Researcher: The target is a nucleoside deaminase from a Microbacteriaceae bacterium: MEFKPGDIFTTDEEKMSVAIAEAHLGLSEGGIPIGAALFDKDGVLLGSGHNLRVQQGDASMHGETSAFRNAGRQRSYKNVTLATSLSPCWYCSGLIRQFNIGRLLVGDDINFKGGQDWVQEHGCDVTVMNDPGLIKVMGDFIIANPTLWNEDIGED

The starting design is a 70-residue minibinder: DPELERLEKEIEEIEEEAESDQERAQEYYRLALEIFKLAAEKSGKRAVKFLVLAAKAFNKAAEYSSKAGQ

Predicted structure:
């Protein structure tokens, strides 16, 4: 599902709701339930997406990279908020650092904690929300799909 | 918003009328997908409100799915 340009998301909870919806859409497609969205300084949705490893056969398409691609070319990311349903992995944390994404909202750092501390140490404003529903759906997914999950985080 | 109020009422009915946690999980998931589809037909603040409601319903589905598996 694609949201229309100009939709405005005022609160952190509203922004995380896009990542939640994307995560569940990905799950319904048979994929890993990880979603993300980018918002400009005024709360305008720039783009959203979800993990597409299964759907597109592409290990590089995490929720964050999918949302980043769908947001299209931006002149600057320092005033952008990235909402992600799960703590960003090392790869996606590198994306945050490379473009100096200004703010990160993390829906779940219980099931997986990647590079959020690293990006916070280097200027990213990180808010950990730890949404119980996101924690639950991701936890259940990992238990039911350990091989697929390990594959997505480069483990055996 | 009558459509939003109807959907909020449906959420309440699932909570109160379902016979089991498994049934609640299934009904919340069905409703969440419906709300998500409806959100795509909206714009502006209405789209946001529907997305928030869909997210709530998705999270309820996950909660009850866990209880049913215990």
């Amino acid at each position: 599902m694609e949201f229309k340009p100009g939709d405005i998301f005022t609160t952190d909870e509203e922004k995380m709701s896009v990542a939640i919806a994307e995560a569940h859409l990905g799950l319904s497609e048979g994929g890993i339930p990880i979603g993300a969205a980018l918002f400009d300084k005024d709360g305008v949705l720039l783009g959203s997406g979800h993990n597409l490893r299964v759907q597109q056969g592409d290990a590089s398409m995490h929720g964050e990279t999918s949302a980043f691609r769908n947001a299209g070319r931006q002149r600057s990311y320092k005033n952008v908020t990235l909402a992600t349903s799960l703590s960003p992995c090392w790869y996606c944390s590198g994306l945050i650092r490379q473009f100096n994404i200004g703010r990160l909202l993390v829906g779940d750092d219980i099931n997986f904690k990647g590079g959020q501390d690293w990006v916070q140490e280097h200027g990213c404003d990180v808010t950990v929300m730890n949404d119980p529903g996101l924690i639950k759906v991701m936890g259940d997914f990992i238990i039911a799909n350990p091989t697929l999950w390990n594959e997505d985080i480069g483990e055996d | 918003d009558p459509e939003l109020e109807r959907l909020e009422k449906e959420i309440e009915e699932i909570e109160e009328e379902a016979e089991s946690d498994q049934e609640r999980a299934q009904e919340y998931y069905r409703l969440a997908l419906e709300i998500f589809k409806l959100a795509a037909e909206k714009s502006g603040k209405r789209a946001v409100k529907f997305l928030v409601l869909a997210a709530k319903a998705f999270n309820k589905a996950a909660e009850y799915s866990s209880k049913a598996g215990q």

Where do they meet?

Modeller: The binder's second and third helices cover target helix residues from Glu14 to Leu25, loop residues Phe3, Asp7 and Phe9, and a patch from Asp131 to Val137. All structures and binding effects here are computed, not measured. Each trial is compared with the template, the best design so far.

Researcher: Might tyrosine 28 to leucine, with glycine 69 to asparagine, be expected to weaken binding?

Modeller: No, it should improve, and this becomes the template. Neither position steadily touches the target, before or after. However, binder Tyr29 gains packing and a hydrogen bond with target His24, and binder Leu33 reaches target Ser28. The effect looks indirect, and neither mutation can be credited alone.

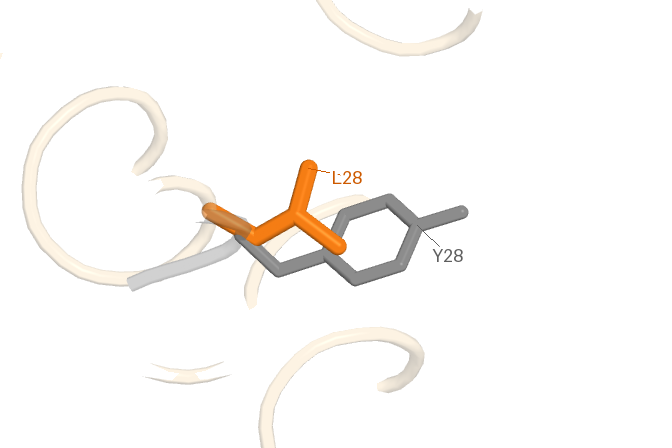
Tyrosine 28 to leucine, with no target residue near enough to draw; close-ups show old side chains gray, new ones orange and target residues blue. Here and below, any dashes link polar atoms that lie close in one sampled model; a bond that most other predictions lack is treated as absent in the text.

Researcher: Does glutamate 8 to lysine make a better or worse binder?

Modeller: Neither; predicted binding is comparable, so the template stays. Both side chains lack steady target contact, which may explain why reversing the charge matters little, although binder Leu51 loses touch with target Phe3 and Ser17.

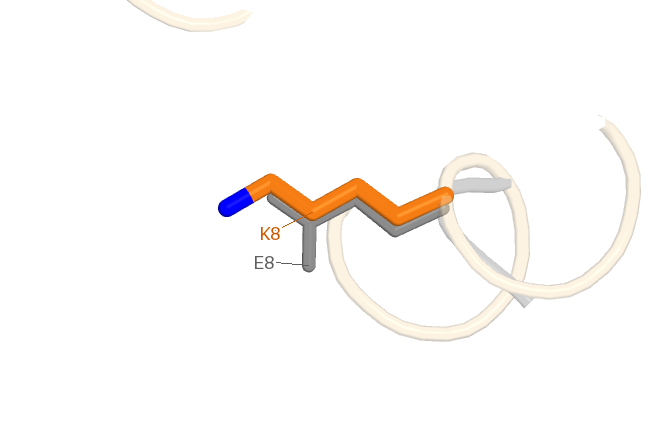
Glutamate 8 to lysine, with no target residue within drawing range.

Researcher: Is binding worse or better with alanine 47 to glutamate?

Modeller: Worse, by prediction. Ala47 rests against target Phe3, whereas the variant cannot be placed reliably. A longer, charged side chain probably suits that greasy ring poorly, especially with target Asp7 nearby.

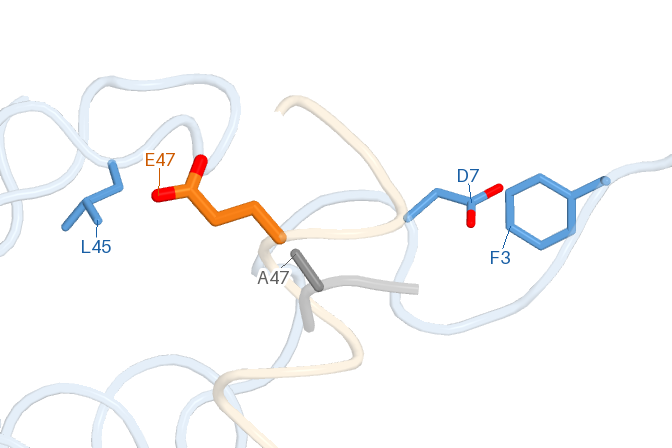
Alanine 47 to glutamate, beside target Phe3, Asp7 and Leu45.

Researcher: Up, down or flat after asparagine 59 to tyrosine?

Modeller: Predicted binding goes down. Asn59 hydrogen-bonds to target Asp131 and lies against Gly133; with tyrosine, the binder's position becomes uncertain. The large ring presumably cannot reproduce the compact amide's bond.

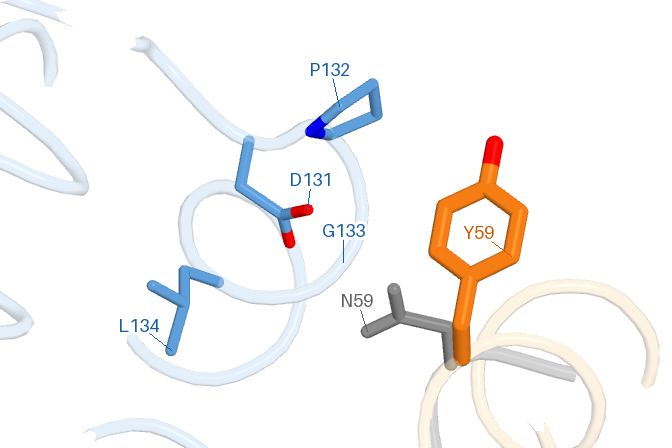
Asparagine 59 to tyrosine, near target Asp131 and Gly133.

Researcher: Might alanine 47 to methionine, plus valine 48 to tyrosine, bind more poorly?

Modeller: Yes, far poorer binding is expected. Ala47 touches target Phe3, and Val48 sits against Phe9 and Glu14. Enlarging both leaves no dependable binding arrangement, perhaps through crowding, though their effects cannot be separated.

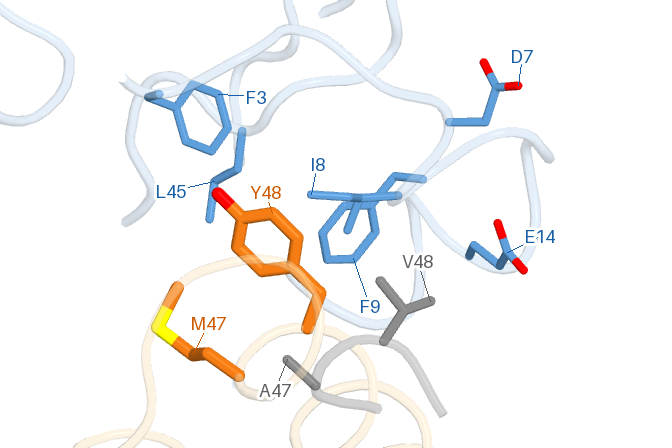
Alanine 47 to methionine and valine 48 to tyrosine, near target Phe3, Phe9 and Glu14.

Researcher: How would you assess glutamate 41 to methionine, with valine 52 to histidine?

Modeller: As a much worse binder, computationally, with no settled placement. In the template, Glu41 hydrogen-bonds to target Lys4 through its backbone, which methionine could also offer. Val52 leans on target Glu14, where histidine may be too bulky, but either mutation could be responsible.

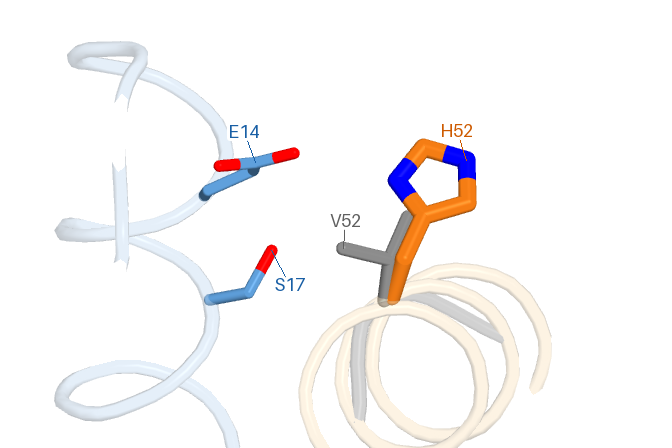
Valine 52 to histidine, overlaid on the template's pose near target Glu14 and Ser17.

Researcher: Worse or better with glycine 44 to lysine?

Modeller: Predicted to be worse. The backbone of Gly44, in a binder loop, hydrogen-bonds to target Asp7. Lysine might seem a natural partner for aspartate, yet the complex becomes uncertain. The loop may need a backbone shape that glycine adopts more easily.

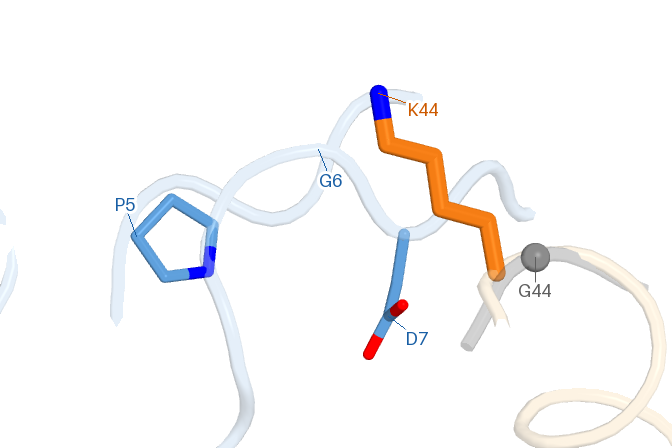
Glycine 44 to lysine, beside target Pro5, Gly6 and Asp7.

Researcher: Up, down or flat after leucine 51 to isoleucine and asparagine 59 to glutamate?

Modeller: Up in the prediction, and both enter the template. Ile51 keeps leucine's contacts with target Phe9, Ser17 and Val18, but drops Met1 and Phe3. Glu59 retains target Gly133 and adds Ile20, but trades the Asp131 hydrogen bond for a like charge close by. These contacts don't clearly explain the gain.

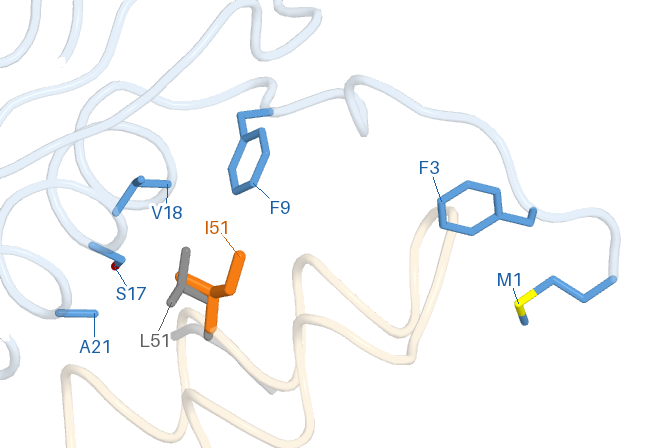
Leucine 51 to isoleucine, among target Phe3, Phe9, Ser17 and Val18.

Researcher: Might glutamate 59 to phenylalanine, with alanine 62 to tyrosine, weaken binding?

Modeller: Yes, weaker binding is expected. Phe59 removes the like charge near target Asp131 and keeps Gly133, but loses Ile20. Ala62 only grazes target Lys136, while Tyr62 lies against His24, Lys136, Val137 and Asp140, hydrogen-bonding to that aspartate. A broader interface is no guarantee of improvement. Phe59 is a suspect, given tyrosine's result there, but isn't isolated.

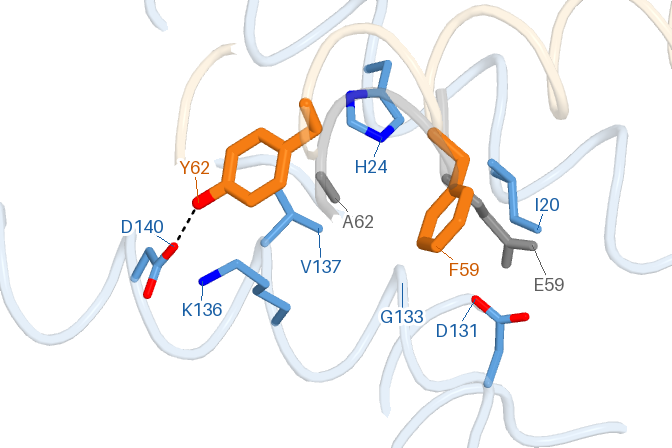
Glutamate 59 to phenylalanine and alanine 62 to tyrosine, near target His24, Gly133, Lys136 and Asp140.

Researcher: Does valine 52 to tyrosine give a better or worse binder?

Modeller: A worse one, as modelled. Valine's packing against target Glu14 disappears, and tyrosine merely brushes Ser17. Binder Leu33 gains target Leu25, evidently without compensating. Together with the histidine variant, this suggests that rings fit poorly here.

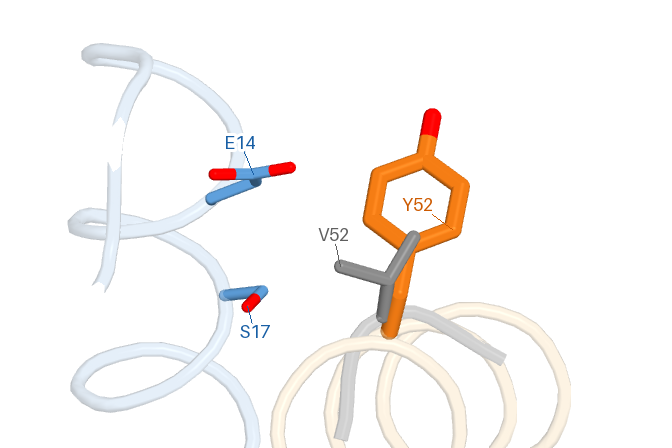
Valine 52 to tyrosine, beside target Glu14 and Ser17.

Researcher: Is binding worse or better with tyrosine 29 to asparagine and alanine 55 to arginine?

Modeller: Far worse in the prediction, with no trustworthy placement. Tyr29 lies against target His24 and Ser28 and hydrogen-bonds to the His24 backbone; asparagine may fall short. Ala55 nestles against target Ser17 and Ile20, where arginine may not fit. Either could do the damage.

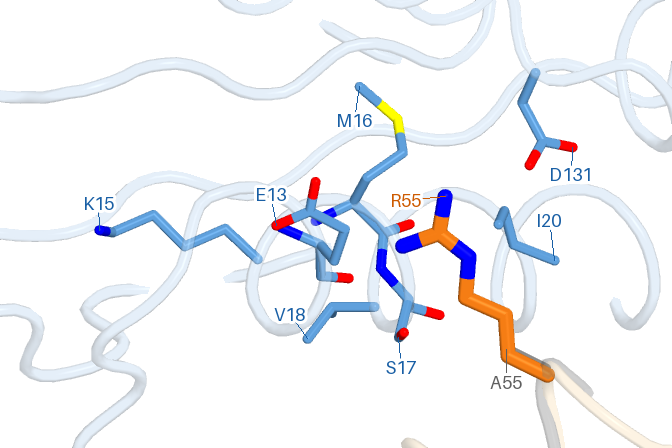
Alanine 55 to arginine, overlaid on the template's pose near target Ser17 and Ile20.

Researcher: Up, down or flat after alanine 55 to leucine alone?

Modeller: Sharply down, by computation. Alanine's methyl group meets target Ser17 and Ile20, but the leucine variant finds no convincing position. Since leucine is also nonpolar, size is the likely problem: the helices seem to approach too closely for it.

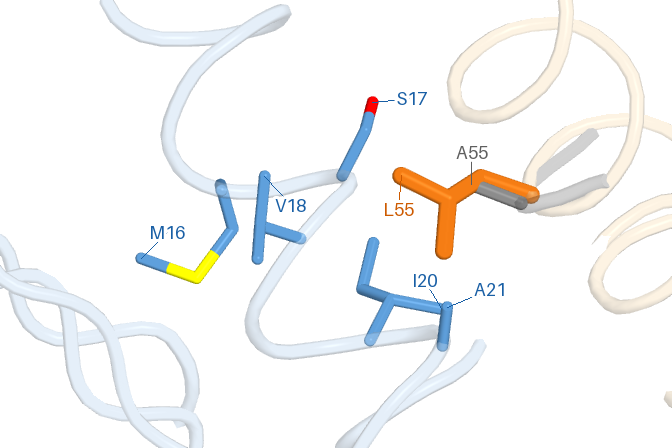
Alanine 55 to leucine, overlaid on the template's pose near target Ser17, Ile20 and Ala21.

Researcher: Might phenylalanine 36 to valine bind more poorly?

Modeller: No, it should bind far better, and it becomes the template. Val36 keeps the contacts with target Ala21 and Leu25 and reaches Phe3, which Phe36 misses in the outgoing template. Binder Phe58 loses target Ala21. A smaller hydrophobic group may let the surfaces settle together more comfortably.

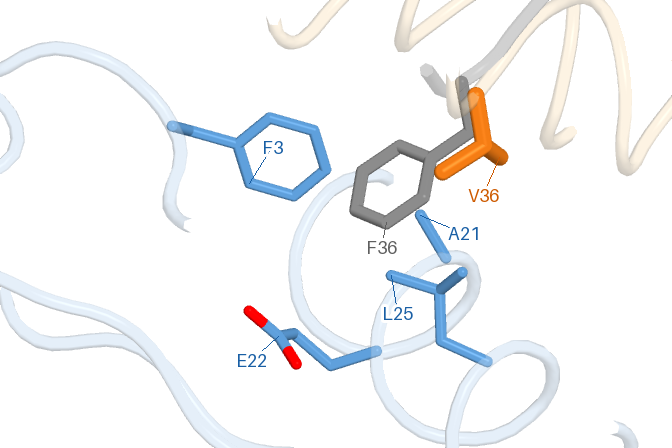
Phenylalanine 36 to valine, near target Phe3, Ala21 and Leu25.

Researcher: What is your assessment of phenylalanine 58 to methionine?

Modeller: A much worse binder is predicted. Phe58 lies against target Ile20 and His24, and with methionine the docking becomes unreliable. A flexible chain probably cannot replace the ring's broad, rigid surface.

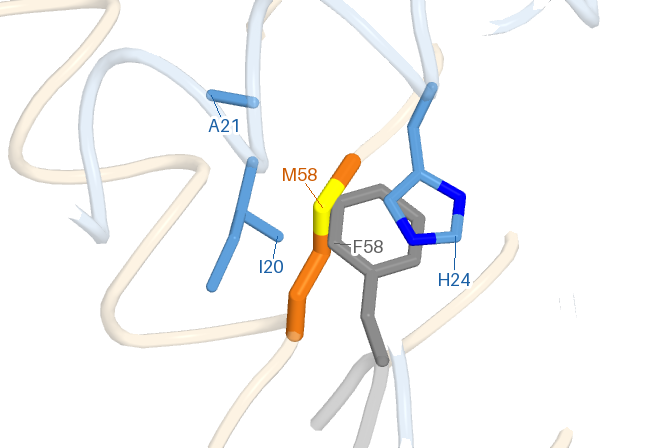
Phenylalanine 58 to methionine, beside target Ile20, Ala21 and His24.

Researcher: Worse or better with tyrosine 29 to leucine?

Modeller: Far worse, as computed. Tyr29 both packs against target His24 and hydrogen-bonds to it, while leucine scarcely reaches it. Consistent with the asparagine variant, this position seems to need tyrosine's long ring, its hydroxyl, or both.

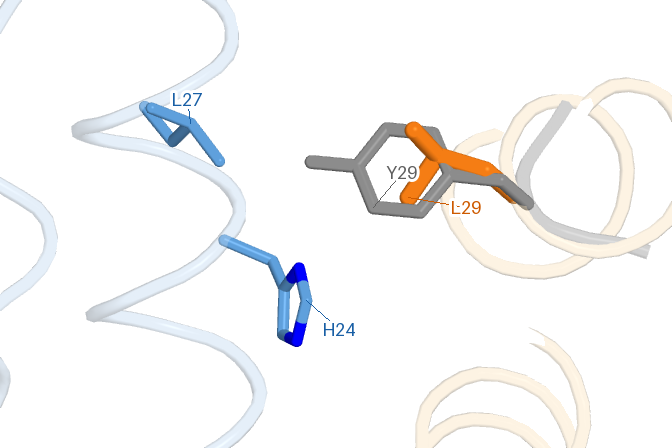
Tyrosine 29 to leucine, near target His24 and Leu27.

Researcher: Up, down or flat after glutamate 59 to asparagine?

Modeller: Predicted binding goes up, and the mutation is kept. Glu59 hydrogen-bonds to the backbone of target Gly133 but sits near the negative Asp131. Neutral asparagine bonds to Asp131 instead, presumably relieving repulsion. This restores the starting residue and hints that Ile51 drove the earlier paired gain.

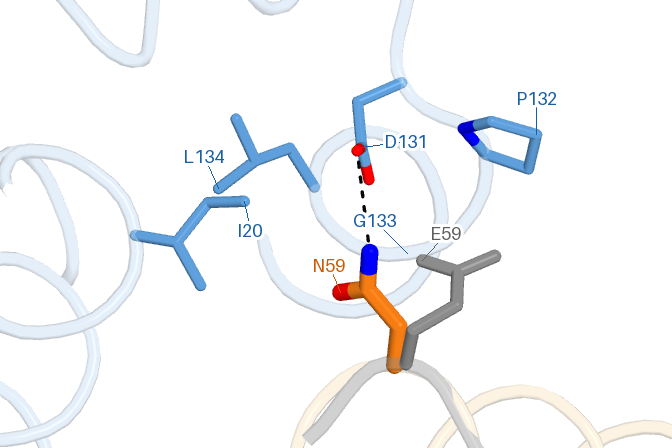
Glutamate 59 to asparagine, near target Asp131 and Gly133.

Researcher: Which design is best overall?

Modeller: This one: DPELERLEKEIEEIEEEAESDQERAQELYRLALEIVKLAAEKSGKRAVKFIVLAAKAFNKAAEYSSKANQ

It carries tyrosine 28 to leucine, phenylalanine 36 to valine, leucine 51 to isoleucine and glycine 69 to asparagine. It is predicted to bind far better than the start, with a confidently modelled interface.

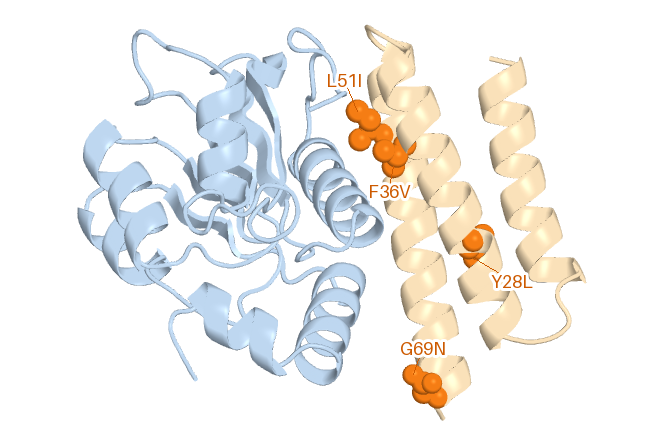
The final complex, with the target pale blue, the binder pale orange and side chains differing from the start as orange spheres.

Researcher: What does this target want from a binder?

Modeller: The predictions favor compact nonpolar side chains at the core: binder Val36 against target Phe3, Val48 against Phe9, Ile51 among Phe3, Phe9, Ser17 and Val18, Val52 against Glu14, and Ala55 against Ser17 and Ile20. Around target His24 they favor aromatic rings, from binder Tyr29 and Phe58. Binder Asn59 supplies a neutral hydrogen-bond partner for target Asp131, while the backbones of binder Glu41 and Gly44 hold target Lys4 and Asp7.

They argue against enlarging binder positions 47, 52 and 55, replacing Gly44 with lysine, giving up the rings at 29 and 58, or putting a ring or negative charge at 59.